Minibinder designs against a Streptomyces monooxygenase family protein

The binder covered a mostly helical surface of its target, an antibiotic biosynthesis monooxygenase family protein from an unclassified Streptomyces. Small and nonpolar side chains lay among charged ones there, with a strand at one edge. All structures and binding effects described here were computed, and none was measured in an experiment.

Target sequence: MIELADVDETSPYPKQLLEETGPVVLVNTIVAPDGKVAEVLAAWTQDSVYFKRQPGFISAQMHKGVGSSRALMNIAVWESAGHLHAALTSPEFAGAAERYPDGTVAHPHLYERLAVQGVCVG

Starting sequence of the 90-residue minibinder: NEEEEEAKEEVEELAEALELYIDIARNGGLDADEALDAFFAMLKDHIEDENDELFIELFIEKAKEIKKNYGGDYSDALQDFIDQLEELLQ

The two are predicted to dock like this:
């Protein structure tokens, strides 16, 4: 099953999910075991069928690591951390982590868009 | 009945996942056989956890419909995938 590792241990993802926020960007780098990138992508795709129907889901964009990389990276937008937290803790999502092959490690983190005129839309 | 309707809903969701996965795998340049083998490996754990015969029969029907939308390597890989599902019924 998939395991989580924090990007920033001083602001761990589980605590971020409990913050009162506006729209958030989830950046989640998922590193597959050797030879298992396709299986990780399959498991993520099944997760995406669930997530796209949840309150507060806005968008997702999966990326494949360049070349022979074992990394996938999802950029998702949610209306708030609370919406994402509710989706992750629903009984309907229970057991989803077990669809991933053993040795899969994810590095999720939540961000807020910054707006800079002419550079970043926000 | 209620059990049959629940199986149909689960099959619809899995069929949607299969279609989305094939499209994203093709877009990502994944080998068709490798891609479908990976989906089958993920699915097999799910199948082993349930009363599987009705689910497998319904999903085979969906996979056959999905296959009609693809040609070449992915059509061939989908046929092998369907054959693997049919072997589970024997």
């Amino acid at each position: 099953m998939i395991e989580l590792a924090d990007v920033d241990e001083t602001s761990p993802y589980p605590k971020q999910l409990l913050e009162e926020t506006g729209p958030v960007v989830l950046v989640n780098t998922i590193v597959a075991p050797d030879g298992k990138v396709a299986e990780v992508l399959a498991a993520w795709t099944q997760d995406s069928v669930y997530f796209k129907r949840q309150p507060g889901f806005i968008s997702a964009q999966m990326h494949k690591g360049v070349g022979s990389s074992r990394a996938l990276m999802n950029i998702a937008v949610w209306e708030s951390a609370g919406h994402l937290h509710a989706a992750l803790t629903s009984p309907e999502f229970a057991g989803a982590a077990e669809r991933y092959p053993d040795g899969t490690v994810a590095h999720p983190h939540l961000y807020e868009r910054l707006a800079v005129q002419g550079v970043c839309v926000g | 009945n209620e059990e049959e309707e629940e199986a149909k809903e689960e099959v619809e969701e899995l069929a949607e996942a299969l279609e989305l996965y094939i499209d994203i795998a093709r877009n990502g340049g994944l080998d068709a056989d490798e891609a479908l083998d990976a989906f089958f490996a993920m699915l097999k754990d799910h199948i082993e956890d349930e009363n599987d015969e009705l689910f497998i029969e319904l999903f085979i029907e969906k996979a056959k419909e999905i296959k009609k939308n693809y040609g070449g390597d992915y059509s061939d890989a989908l046929q092998d995938f369907i054959d693997q599902l049919e072997e589970l019924l024997q």

At the start, the binder's first helix ran along target A38, L41, A42, T45, Q46 and V49, and formed salt bridges with target K52 and R53. The following loop reached target A38 and K64, and the second helix met target A38, E39, A42, A43 and R99. Each design below added binder substitutions to the running best, initially the starting sequence.

Design 1. E16W/E34R replaced two binder glutamates. E16 had rested on target V49 and formed a salt bridge with target K52, while E34 only grazed target A38. Predicted binding was severely impaired, and the substitutions were dropped. The complex could not be modelled reliably. Trading an acid beside a lysine for a bulky ring was a plausible cause, though E34R may have contributed.

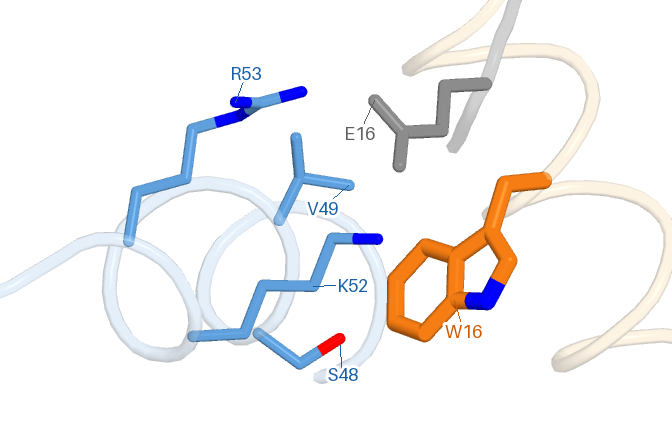
E16W with target S48, V49, K52 and R53, showing the old side chain in gray, the new one in orange and target residues in blue. Here and below, any dashes link polar atoms that lie close in one sampled model; the description keeps to bonds found in a majority of the models.

Design 2. R26Q/A41K changed binder R26, which had no regular contact with the target, and binder A41, which just reached target E39. The predicted result was rough parity with the running best, which stayed in place. Q26 also remained clear of the target. Binder K41 came near the like charge of target K36, which may have offset any attraction to E39.

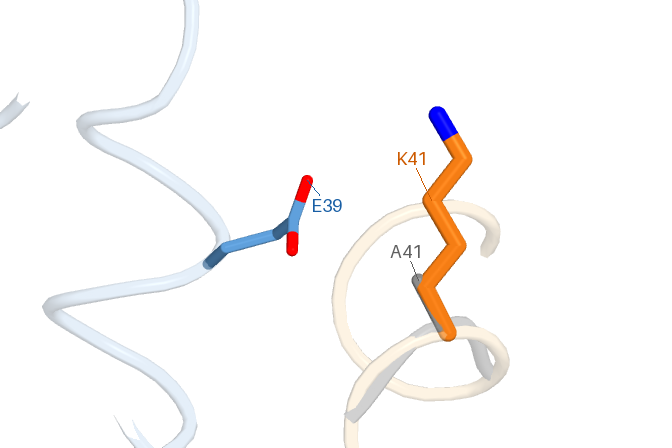
A41K beside target E39.

Design 3. L20M/H46N replaced binder L20, in faint contact with target T45, V49 and K52, and binder H46, which had no consistent partner. So edited, the binder was predicted to bind more strongly, and it became the running best. M20 settled against target T45 and V49, while N46 only brushed target R99. Flexible, nonpolar methionine probably fitted these branched side chains better than leucine, although neither substitution was tried alone.

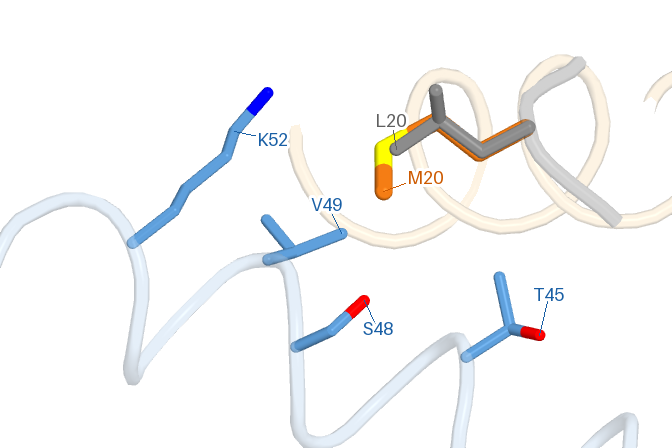
L20M with target T45, S48, V49 and K52.

Design 4. E16A/A38H altered binder E16, now bridging to target K52 and R53 as well as touching V49, and binder A38, which sat against target A38 and E39. Introducing the pair sharply lowered predicted binding, and it was discarded. No dependable binding geometry emerged. Alanine could not form the salt bridges, and histidine may have been too large where the helices approached closely, so either could have been responsible.

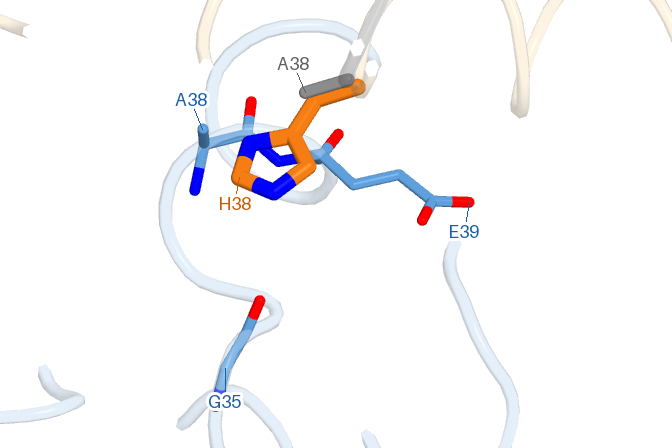
A38H, laid onto the earlier design's pose, with target G35, A38 and E39.

Design 5. I24R/L30E put charges in place of binder I24, which lay against target L41 and M62, and binder L30, a loop residue touching target A38. The predicted effect was much weaker binding, so the running best stood. The binder's placement became uncertain. Both residues had covered nonpolar surface, where charged groups would probably give up water and gain little in return.

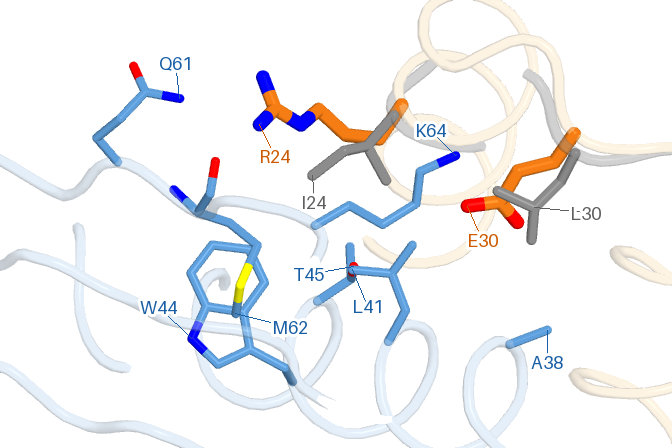
I24R/L30E, laid onto the earlier design's pose, with target A38, L41, W44, T45, Q61, M62 and K64.

Design 6. M20D/N46E introduced acids at binder M20, which covered target T45 and V49, and binder N46, which brushed target R99. Modelled binding was heavily impaired, and neither substitution was kept. D20 formed a salt bridge with target K52 but no longer covered T45 and V49, and E46 only skimmed target Q46. The new charge pair apparently could not make up for the lost nonpolar contact, though N46E may also have had a cost.

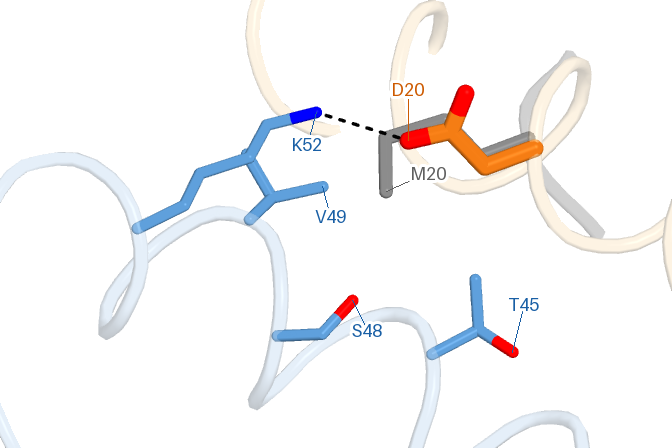
M20D with target T45, S48, V49 and K52.

Design 7. A41K/M42L/D45K changed the binder's second helix. A41 had just reached target E39, M42 had lain against target A42, A43 and R99, and D45 had no stable contact. The predicted result was a gain, making this the running best. K41 leaned on target E39 and formed a salt bridge with it, though still near target K36. L42 kept the methionine's partners and added target Q46, which binder L14 now also met, and K45 hydrogen-bonded to the backbone of target R99. Since A41K had brought no gain in design 2, the benefit probably depended on one or both of its new neighbours.

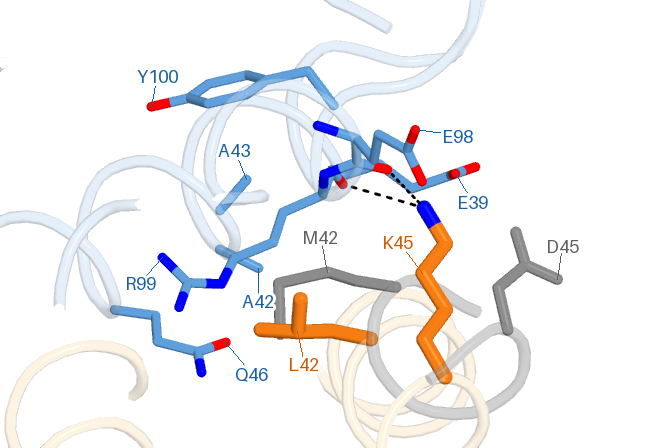
M42L/D45K with target E39, A42, A43, Q46, E98, R99 and Y100.

Design 8. Y21F/D23E/G28A/L30I began with binder Y21, which hydrogen-bonded to the backbone of target A38 and lay over target L41, A42 and T45. Binder D23 had no regular partner, G28 grazed target K64, and L30 touched target A38 and K64. The edited binder was expected to bind more strongly and took over as the running best. F21 lost the hydrogen bond but kept the other contacts, suggesting that the ring mattered more than the hydroxyl. The backbone of A28 hydrogen-bonded to target K64, binder I30 and E34 rested on target A38, and E23 stayed clear. No single substitution could be credited.

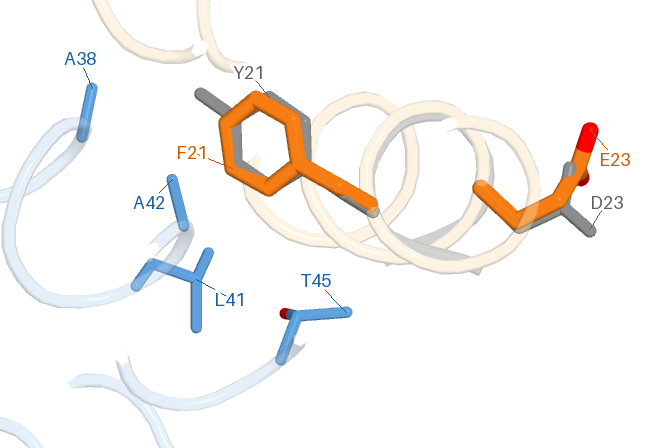
Y21F/D23E with target A38, L41, A42 and T45.

Design 9. A17Q/F21Y/A28N/N46Y enlarged four binder residues. A17 had sat against target Q46, and N46 by now hydrogen-bonded to that same glutamine. F21 had covered target L41, A42 and T45, and A28 had made the backbone hydrogen bond to target K64. Introducing the set greatly lowered predicted binding, and it was rejected. The modelled arrangement was too uncertain to interpret. Tyrosine had been accommodated at position 21 before, so crowding at the other positions, perhaps around target Q46, seemed more likely.

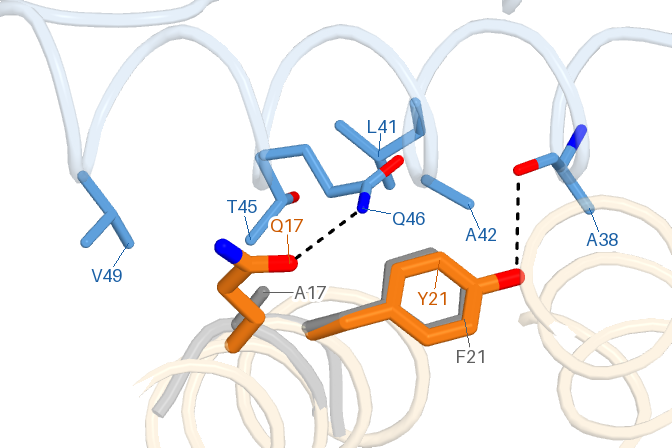
F21Y/A17Q with target A38, L41, A42, T45, Q46 and V49.

Design 10. A25S/E50K replaced binder A25, marginally in contact with target L41, and binder E50, which had no steady partner. Predicted binding got neither stronger nor weaker to any clear degree, and the running best was retained. Neither new residue engaged the target consistently, which probably explained why even a charge reversal mattered so little.

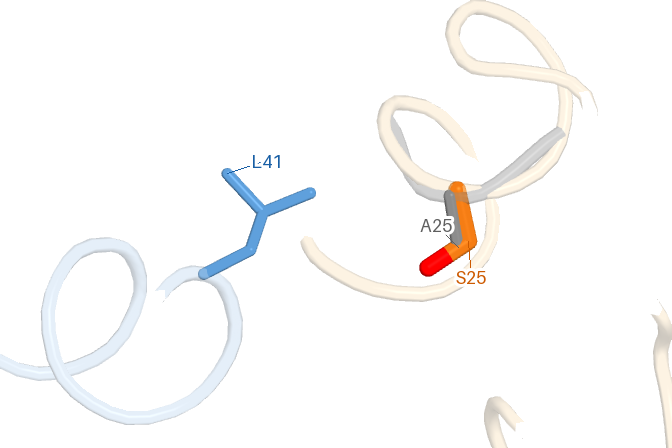
A25S beside target L41.

Design 11. E13I/F21W changed binder E13, by now only lightly touching target V49 and R53, and binder F21, over target L41, A42 and T45. Predicted binding was badly impaired, and the pair was dropped. I13 made the same light contacts, and W21 added target A38 to the ring's partners. Binder I24 gained target T45 but lost target M62. The larger ring may have displaced its neighbour, although removing an acid near target R53 could also have hurt.

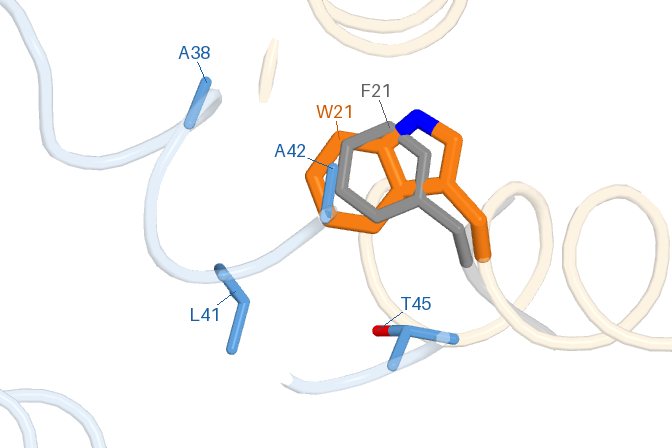
F21W with target A38, L41, A42 and T45.

Design 12. M20Q/A38S placed polar side chains at binder M20, against target T45 and V49, and binder A38, against target A38 and E39. The predicted result was a loss relative to the running best, which was kept. S38 preserved the alanine's contacts, but Q20 only skimmed target T45, S48, V49 and K52. Glutamine is about as long as methionine, so its polar tip probably suited this patch less well, though a cost from serine was not excluded.

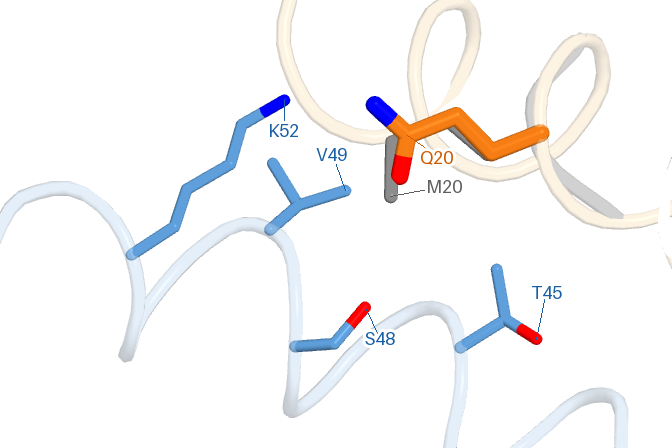
M20Q with target T45, S48, V49 and K52.

Design 13. E16V/I24V/F39V/N46F altered binder E16, engaged with target V49, K52 and R53, and binder I24, against target L41 and M62. It also replaced binder F39, which grazed target A42, and binder N46, hydrogen-bonded to target Q46. This variant was predicted to bind far less strongly and was set aside. V16, V39 and F46 had no lasting target contacts, and the shorter V24 kept only L41. Binder A28 also lost its hydrogen bond to target K64, K41 no longer leaned on target E39, and L42 left target A43. The interface seemed to have loosened throughout, with no one cause identifiable.

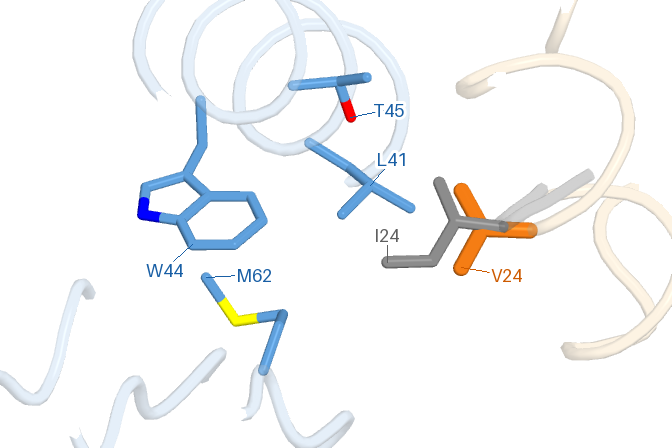
I24V with target L41, W44, T45 and M62.

Design 14. E13D/E48K/I66V shortened binder E13, in light contact with target V49 and R53, and changed binder E48 and I66, neither of which regularly met the target. Introducing them left predicted binding essentially intact, and they were not carried forward. D13 formed a salt bridge with target R53, while K48 and V66 stayed out of contact. The bridge may have added little because binder E16 already paired with that arginine.

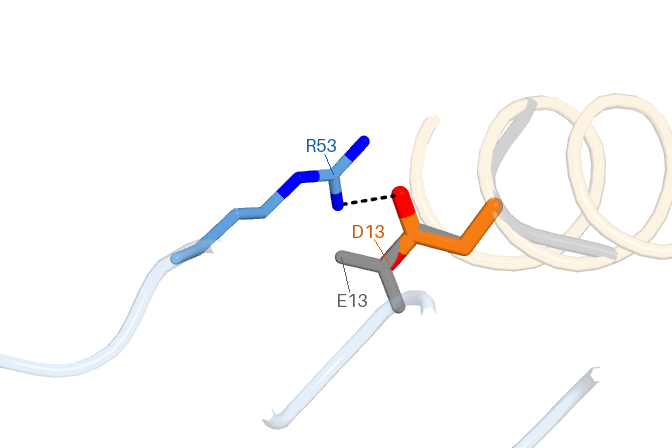
E13D beside target R53.

Design 15. E13D/M20R/A38Q again shortened binder E13 near target V49 and R53. It also replaced binder M20, on target T45 and V49, and binder A38, on target A38 and E39. The predicted effect was far weaker binding, and the running best remained. D13 bridged to target R53 and Q38 kept the alanine's partners, but R20 lay against the like-charged target K52. Binder K45 gained a salt bridge with target E39, while binder E16, A28 and E34 lost their links to target R53, K64 and A38, respectively. As E13D had been tolerated before, repulsion at position 20 or bulk at 38 was the likelier cause.

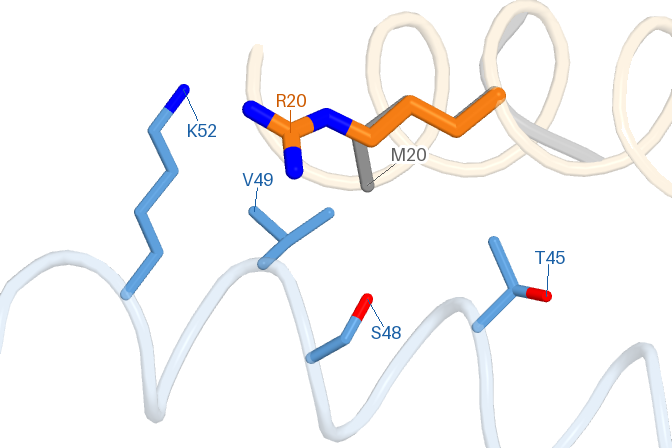
M20R with target T45, S48, V49 and K52.

Design 16. K41H/K45T replaced binder K41, which leaned on and formed a salt bridge with target E39, and binder K45, which lay along target R99 and hydrogen-bonded to its backbone. Predicted binding was impaired, and the pair was not adopted. H41 still touched E39, with a hydrogen bond in place of the salt bridge, while T45 had no steady partner. Binder L14 and N46 both lost target Q46. The lysines' reach and charge had probably helped hold the second helix in position.

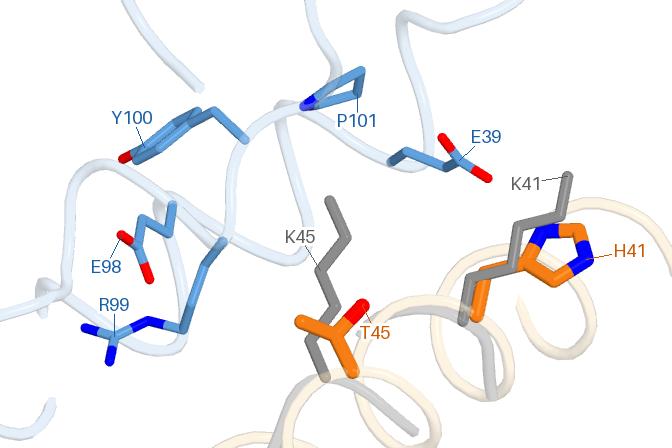
K45T/K41H with target E39, E98, R99, Y100 and P101.

The best overall was design 8, which carried L20M/H46N, A41K/M42L/D45K and Y21F/D23E/G28A/L30I. It was predicted to bind far better than the starting binder, and its interface was modelled with confidence.

Final sequence: NEEEEEAKEEVEELAEALEMFIEIARNAGIDADEALDAFFKLLKKNIEDENDELFIELFIEKAKEIKKNYGGDYSDALQDFIDQLEELLQ

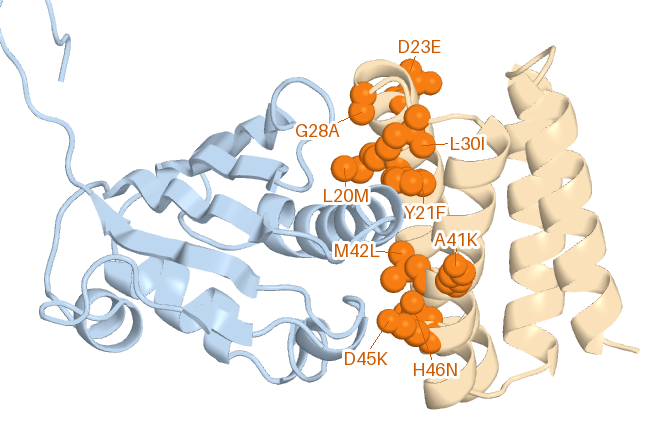
The whole final complex, with the target in pale blue, the binder in pale orange and side chains that differ from the start as orange spheres.

Although substitutions were always tested in groups, the predictions consistently favored a nonpolar centre on the binder. This meant methionine at 20 over target T45 and V49, phenylalanine at 21 over target L41, A42 and T45, isoleucine at 24 against target L41 and M62, and leucine at 42 against target A42, A43, Q46 and R99. Small alanines at binder 17 and 38 suited the close approaches to target Q46 and A38.

Around that centre, the predictions favored binder E16 facing target K52 and R53, binder K41 facing target E39, and binder K45 reaching the backbone of target R99. Hydrogen bonds from binder N46 to target Q46 and from the binder's A28 backbone to target K64 completed the rim. They disfavored designs that removed the acid at binder 16, put polar or charged groups at 20, charged 24 and 30, shortened 24, enlarged 38 or placed tryptophan at 21. An added salt bridge did not by itself improve predicted binding, and designs that gained one while giving up nonpolar contact fared much worse.